# Mutating a helical minibinder against a phage integrase family protein

The starting design was a 63-residue minibinder, two helices joined by a loop, lying against a phage integrase family protein from Lachnospiraceae.

Target sequence: MEDEIPLVINYLRENPSLFNYGILFTFQTGLRVGELSALKPSDKHGRIIKVRRIEDKYRNENGKWVITIKEHSKTDAGNRDLILPSSACDTFEEIMKLRQDGEFLFEQNGKRIRGNAFNKHLSRICEKLDIPHRTMHKIRKTYGTTLIDNHVDERFITEQMGHADISTTKKLYYFSNKTRKAKEEQIEQAVYF

Starting binder: MSKAEKESLRARLEILVDLEMEEIAEYLRDNLPGSDSGIDSDDIDAFIAEQAREMKRAVRRLL

Predicted starting complex, target first:
């Protein structure tokens, strides 16, 4: 992924579309694809995006796929205020220009764009660029390793990624001694795409 | 290795564990039958969370 990242990023920027900017936004935020698909325009507040819900996909008793939107509970580590780099704010503004009116940020033909549609679209980009197949989850892993490699505080990375701590779950998130501005600066310096 | 360096390495490994376990959860959602197994999304999430905790405990014992 790392040596091919500039190719994908350049393609996404050079080919504006709702799908391409959704993929770019994932590079910049590390969102789970189900969280991306469930975003609403009202979730963005300045330099944060409120992650409050996720697309849930499971097979029912008849073996058929059921796809719903699940609200993150207040105690779920996935329920978080994700701090954005300035590049993600710019991408969000471009998404707002391209989107159709609707409940969700990402809609096509009056329907929410599902997480699988982002994965299929990314697969087609990889084919066009003649690079190995990539998934939206691998983009999220790239975000996480980028923060690690740029020495972002690990407790803050855990908060950004929506991961539970095994020792003192939600309480440790509240005791981070970093200011909001310091966190913004760490993300800005670490996320170069 | 200093105590601070060990703590940082543990934290980084725990982040990586969580990311890999999420990928396994997605595989299970895509491939497990729904009706006859009695396994739903919440069961998958609970199983994965427990495995992640055990792997992270093992990392802490190692380092």
């Amino acid at each position: 992924m790392e040596d091919e990242i500039p190719l994908v990023i350049n393609y996404l920027r050079e080919n504006p579309s709702l799908f391409n900017y959704g993929i770019l936004f994932t590079f910049q935020t590390g969102l789970r694809v189900g969280e991306l698909s469930a975003l609403k325009p009202s979730d963005k507040h300045g330099r944060i995006i409120k992650v409050r819900r996720i697309e849930d996909k499971y097979r029912n008793e008849n073996g058929k796929w059921v796809i719903t939107i699940k609200e993150h509970s207040k105690t779920d580590a996935g329920n978080r205020d994700l701090i954005l780099p300035s590049s993600a704010c710019d991408t969000f503004e471009e998404i707002m220009k391209l989107r159709q009116d609707g409940e969700f940020l990402f809609e096509q033909n009056g329907k929410r764009i599902r997480g699988n549609a982002f994965n299929k679209h990314l697969s087609r980009i990889c084919e066009k660029l003649d690079i190995p197949h990539r998934t939206m989850h691998k983009i999220r892993k790239t975000y996480g390793t980028t923060l690690i490699d740029n020495h972002v505080d690990e407790r803050f990375i855990t908060e950004q990624m929506g991961h539970a701590d095994i020792s003192t779950t939600k309480k440790l998130y509240y005791f981070s001694n970093k200011t909001r501005k310091a966190k913004e600066e760490q993300i800005e310096q670490a996320v170069y795409f | 290795m200093s105590k601070a360096e060990k703590e940082s390495l543990r934290a980084r490994l725990e982040i990586l564990v969580d990311l890999e376990m999420e990928e396994i959860a997605e595989y299970l959602r895509d491939n497990l039958p729904g009706s006859d197994s009695g396994i739903d999304s919440d069961d998958i999430d609970a199983f994965i969370a427990e495995q992640a905790r055990e792997m992270k405990r093992a990392v802490r014992r190692l380092l």

All structures and outcomes here are model predictions, and none has been checked by experiment.

The binder's first helix made most of the contact, running from the target's Ile148, Glu154 and Ile157, across a basic patch of Arg32, Arg140 and Lys141, to the strand carrying Lys57. The second helix reached the target's Asp56, Lys70 and Ile166. Each step mutated the incumbent, the best design so far, and was compared with it.

## Step 1: R12F, D18E, E20D, R57E

These mutations came out far behind in the prediction. The binder's Arg12 had lain against the target's Ile148 and Glu154, and Glu20 had paired with the target's Lys141. Phenylalanine offers an acid no charge, and aspartate shortens the reach to a lysine. The variant could not be placed reliably, so such reasons are inferences.

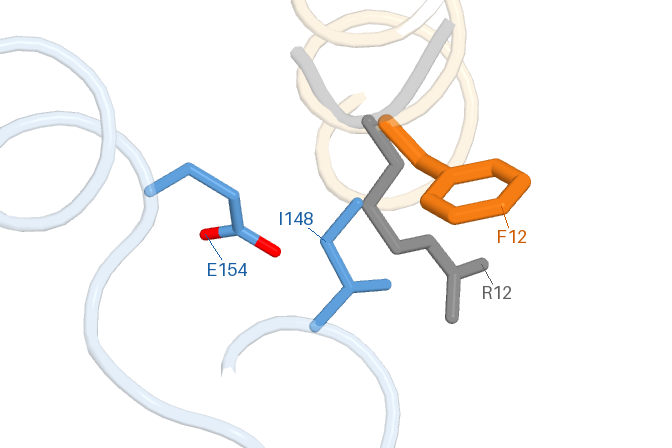
R12F near the target's Ile148 and Glu154, overlaid on the earlier pose, with the old side chain gray, the new orange and target residues blue. Only one of the repeated predictions is pictured each time, with dashes for its possible hydrogen bonds; the discussion ignores those that don't recur across predictions.

## Step 2: S8R, L19Q, D30E, S35F

This set was expected to hurt badly, and its binding mode was uncertain. The binder's Leu19 had rested against the target's Lys141 and His163, where glutamine may be too polar. Arginine also replaced the small Ser8, which had hydrogen-bonded to the target's Glu154.

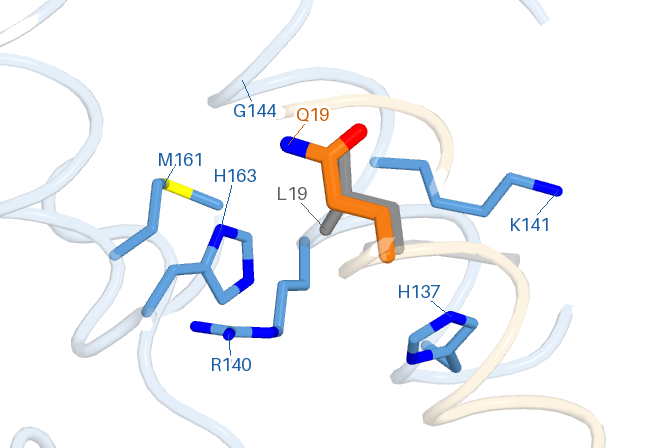
L19Q on the earlier pose, near the target's His137, Lys141, Met161 and His163.

## Step 3: I15T, D42E

The pair fell far behind in the prediction, with no dependable placement. The binder's Ile15 had nestled among the target's Ile148, Glu154 and Ile157, and the smaller, polar threonine would cover those isoleucines poorly. Asp42 had paired with the target's Lys70; glutamate kept the charge but changed the reach.

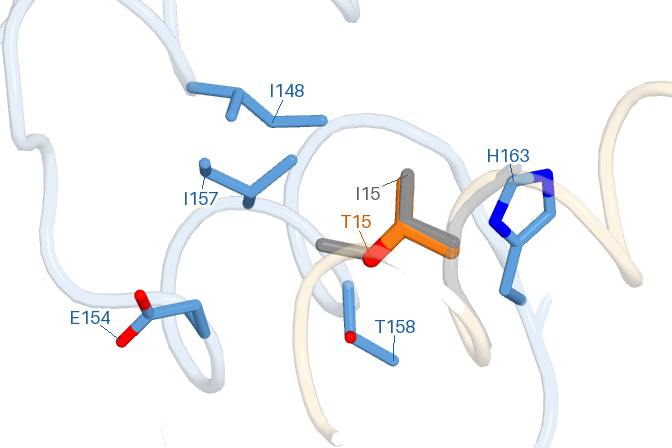
I15T on the earlier pose, near the target's Ile148, Glu154 and Ile157.

## Step 4: R12K, L19K, D42Y

Together these were expected to hurt greatly, and no clear pose emerged. Lysine at binder position 19 would put positive charge beside the target's Lys141, while tyrosine at 42 could form no salt bridge with the target's Lys70.

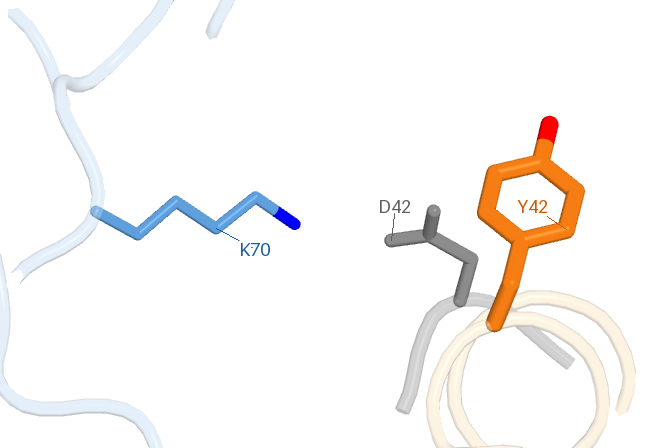
D42Y on the earlier pose, beside the target's Lys70.

## Step 5: I15K, L16F, D30Y, R53K

The prediction put this variant far behind and left its position unresolved. The binder's Ile15 and Leu16 had both met the target's Ile148, a greasy surface that a charged lysine would probably suit badly. Tyrosine also removed the acid at 30 that had paired with the target's Lys57.

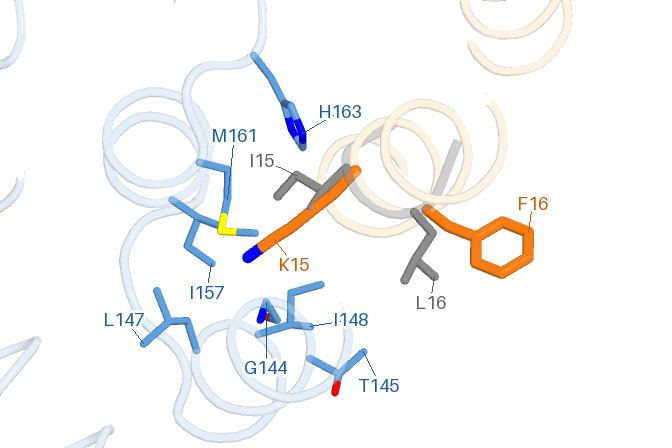
I15K and L16F on the earlier pose, near the target's Ile148, Ile157 and Met161.

## Step 6: D18Y, E23Q, E26D, S41M

These changes were expected to hurt considerably, and the pose was doubtful. The binder's Glu23 had leaned on the target's His137 and paired with Lys141; glutamine keeps the shape but loses the charge. Methionine was also a poor substitute for Ser41 as a hydrogen-bond partner of the target's Asp56.

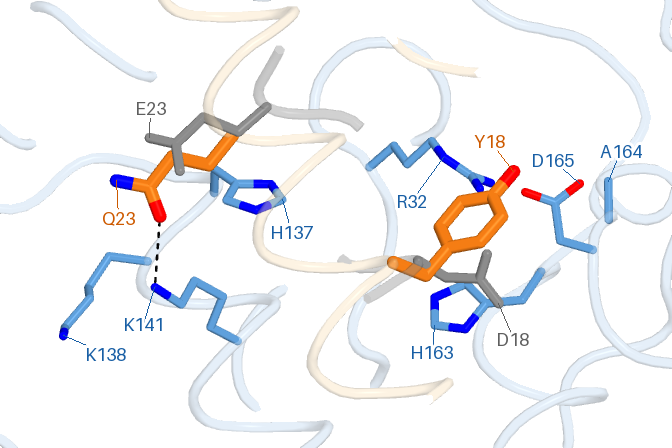
E23Q and D18Y near the target's His137, Lys141 and His163.

## Step 7: R12K, E22M, D42S

This combination came out well behind in the prediction, without a trustworthy pose. The binder's Glu22 had bridged the target's Arg32 and Arg140, touched His137 and hydrogen-bonded to His163. Methionine could supply bulk but no countercharge for the arginines, a plausible cost alongside the acid lost at 42.

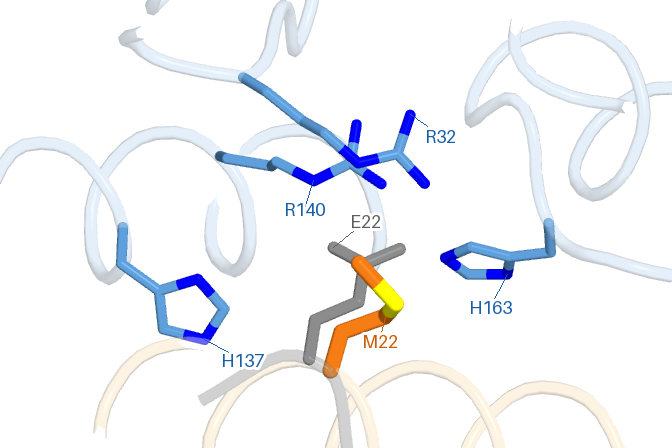
E22M among the target's Arg32, His137, Arg140 and His163.

## Step 8: S8R, A11N, E20Y, G34H

The group was expected to hurt severely, and the binder found no settled position. Its small Ser8 and Ala11 had sat against the target's Glu154, where larger residues might crowd, and tyrosine at 20 gave up the salt bridge to the target's Lys141. The binder's Gly34 had only grazed the target's Arg59 and Asn60.

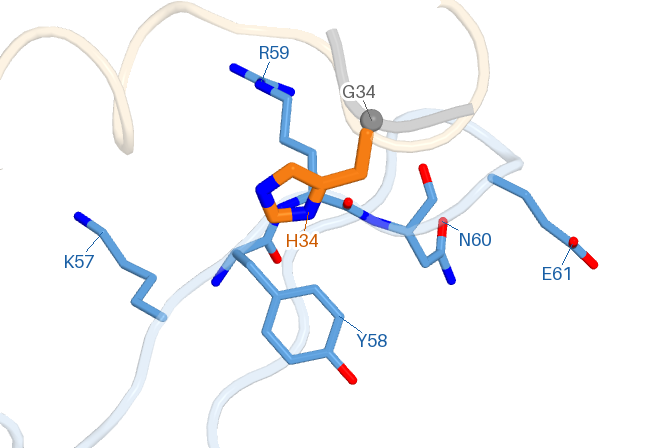
G34H on the earlier pose, near the target's Arg59, Asn60 and Glu61.

## Step 9: R12H, E26S

These two landed far behind in the prediction, with an unreliable pose. The binder's Glu26 had only brushed the target's His137, so suspicion fell more on Arg12: a short, mostly neutral histidine would struggle to span the target's Ile148 and Glu154. Losing an acid near the basic patch may also have mattered.

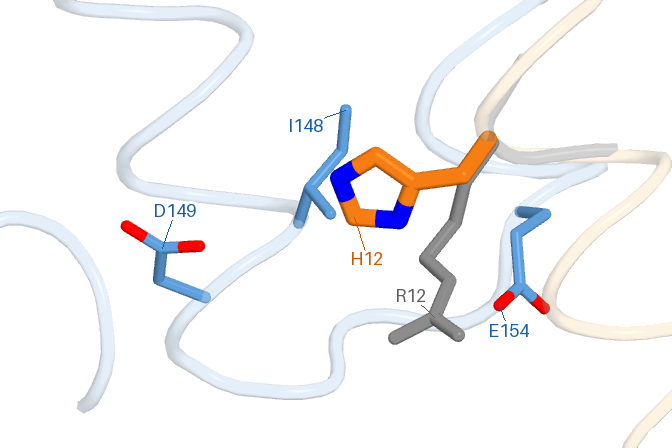
R12H on the earlier pose, near the target's Ile148 and Glu154.

## Step 10: S8M, L19K, D42N, R60M

This variant was expected to hurt a great deal, and its placement was uncertain. Lysine again replaced the binder's Leu19 next to the target's Lys141. Ser8 and Asp42 also gave way to residues less suited to the target's Glu154 and Lys70, so no single cause stood out.

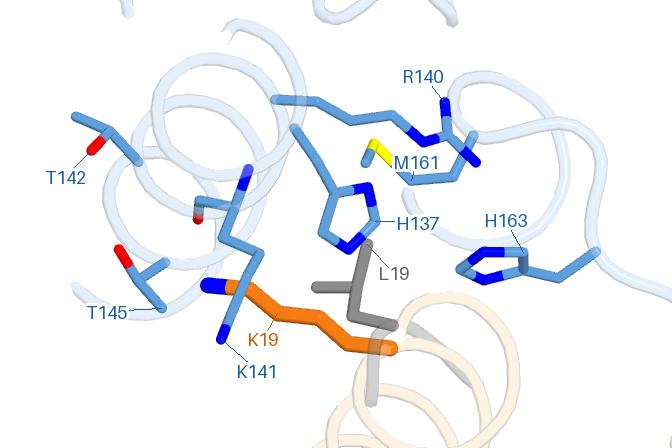
L19K on the earlier pose, near the target's Arg140, Lys141 and Met161.

## Step 11: E22Q, D30N, D42N

The three amides came out far behind in the prediction, with no firm pose. Each preserved the shape of a binder acid while removing its charge, opposite the target's Arg32 and Arg140, Lys57, and Lys70 respectively. That suggested charge itself mattered at one or more of these sites.

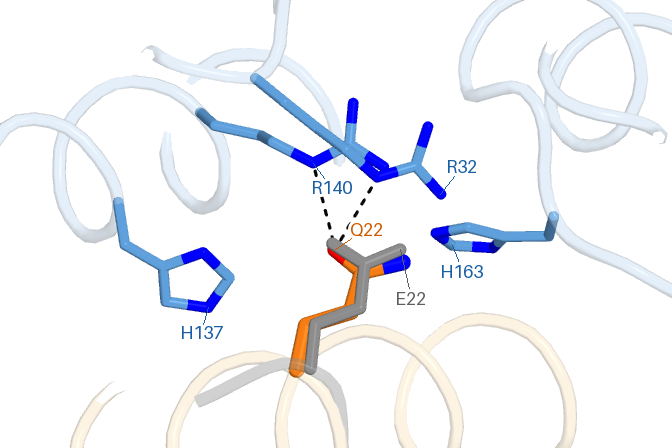
E22Q among the target's Arg32, His137, Arg140 and His163.

## Step 12: A11V, E22I

This pair was expected to hurt heavily, and no convincing complex formed. Isoleucine at binder position 22 would leave the target's Arg32 and Arg140 without their acid partner, and valine at 11 might crowd the target's Glu154.

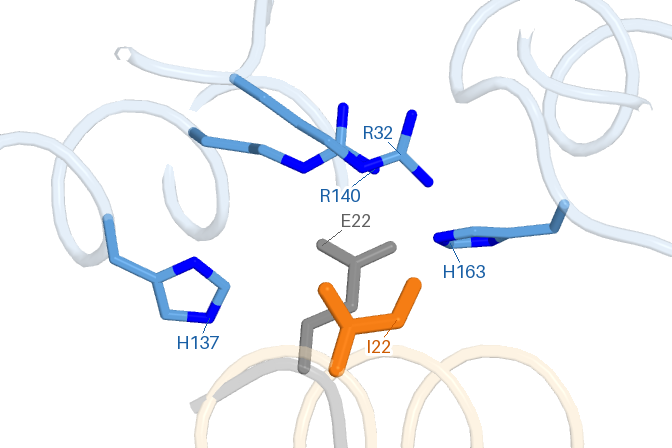
E22I on the earlier pose, near the target's Arg32, Arg140 and His163.

## Step 13: I39V, R60A

These mutations came out ahead in the prediction and made the new incumbent. Neither isoleucine nor valine at binder loop position 39 touched the target steadily. Alanine gave up the contact between the binder's Arg60 and the target's Ile166, and the binder's Lys56 lost its hydrogen bond to the backbone of the target's Ala164. The contacts did not explain the gain.

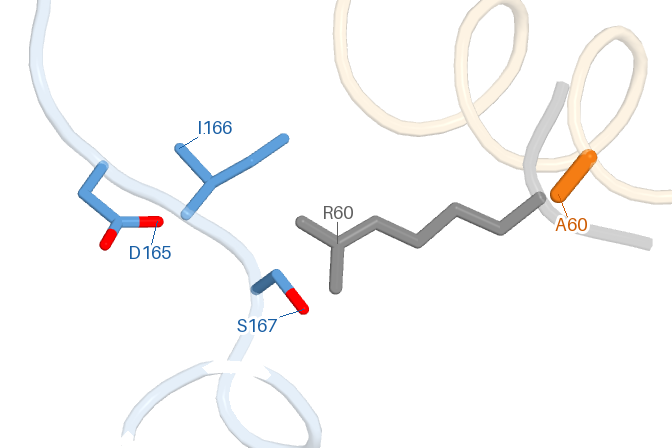
R60A near the target's Asp165, Ile166 and Ser167.

## Step 14: R29K, P33Y, D36N, D40E

Added to that design, this set was expected to help and was carried forward. The binder's Pro33 had hardly reached the target's Arg59, whereas Tyr33 lay against the target's Lys57 and Trp65. An aromatic ring suits both a lysine's aliphatic stem and an indole.

The binder's Glu40 now reached the target's Arg59, and Ser41 gained a hydrogen bond to the backbone of the target's Lys57. Lys29 only skimmed the target's Asp56, and Asn36 made no steady contact. Better coverage of the strands probably contributed, though no mutation was isolated.

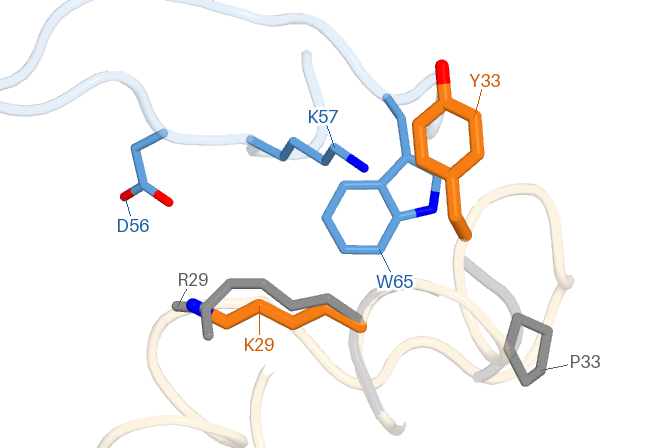
P33Y and R29K near the target's Asp56, Lys57 and Trp65, with the old binder overlaid on the new pose.

## Step 15: D18A, L32A, G34N

This trio moved ahead in the prediction and became the incumbent. Alanine at binder position 18 kept aspartate's contact with the target's His163, and Ala32 settled against the target's Trp65, which leucine had only grazed. Asn34 lost glycine's faint contact with that ring.

Elsewhere, the binder's Leu19, Lys29 and Tyr33 gained contacts with the target's Met161, Trp65 and Val66 respectively, while Ser41 lost its new hydrogen bond. Smaller side chains may have let the helix sit closer.

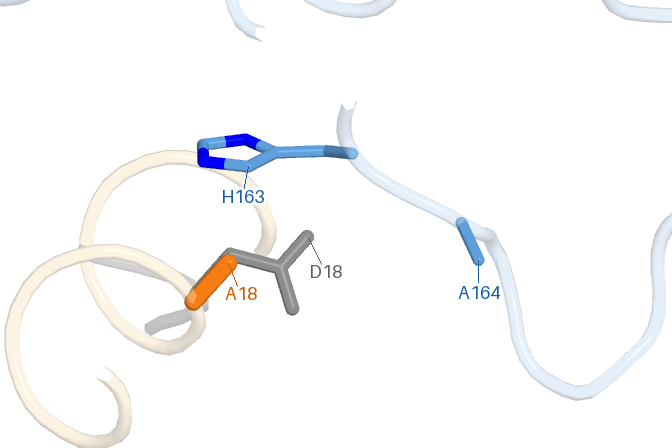
D18A beside the target's His163 and Ala164.

## Step 16: R12K, E20D, E22Y, N36D

These mutations were expected to hurt sharply, left the pose unresolved and were dropped. In the incumbent, Arg12 formed a salt bridge with the target's Glu154, and Asn36 hydrogen-bonded to the backbone of the target's Trp65. Both were altered, Glu20 was shortened, and tyrosine removed the charge facing the target's Arg32 and Arg140, perhaps the greatest cost.

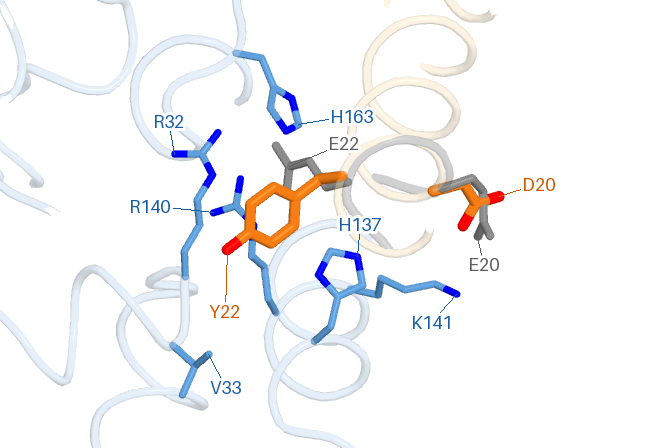
E22Y and E20D on the earlier pose, near the target's Arg32, Arg140 and Lys141.

## The final design

The best design came from step 15 and carried D18A, R29K, L32A, P33Y, G34N, D36N, I39V, D40E and R60A. It came out far ahead of the start in the prediction, with a confidently modelled interface.

Final binder: MSKAEKESLRARLEILVALEMEEIAEYLKDNAYNSNSGVESDDIDAFIAEQAREMKRAVARLL

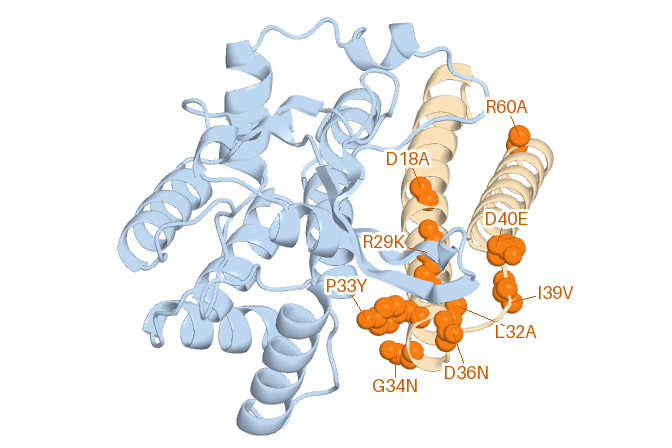
The final complex, with the target pale blue, the binder pale orange and side chains that differ from the start as orange spheres.

## What this target wants

The predictions favored hydrophobic binder residues at 15 and 16 against the target's Ile148, and at 19 against Lys141, Met161 and His163. They favored small residues at 8 and 11 and arginine at 12 beside the target's Glu154. The basic patch was best matched by glutamates, at 22 for Arg32 and Arg140 and at 20 and 23 for Lys141.

On the strands, the favored design surrounded the target's Trp65 with Lys29, a small Ala32, an aromatic Tyr33 and Ile44, while its loop hydrogen-bonded to the target. Its Lys29, Asp30 and Glu40 paired with the target's Asp56, Lys57 and Arg59 respectively. A long side chain at binder position 60 appeared dispensable.

The predictions argued against neutralizing the glutamates, putting polar or charged residues at 15 or 19, and replacing Arg12. Variants replacing the binder's Asp42 also fared badly, although its salt bridge was absent from the final interface. Because mutations always came in groups, each of these preferences remains an inference.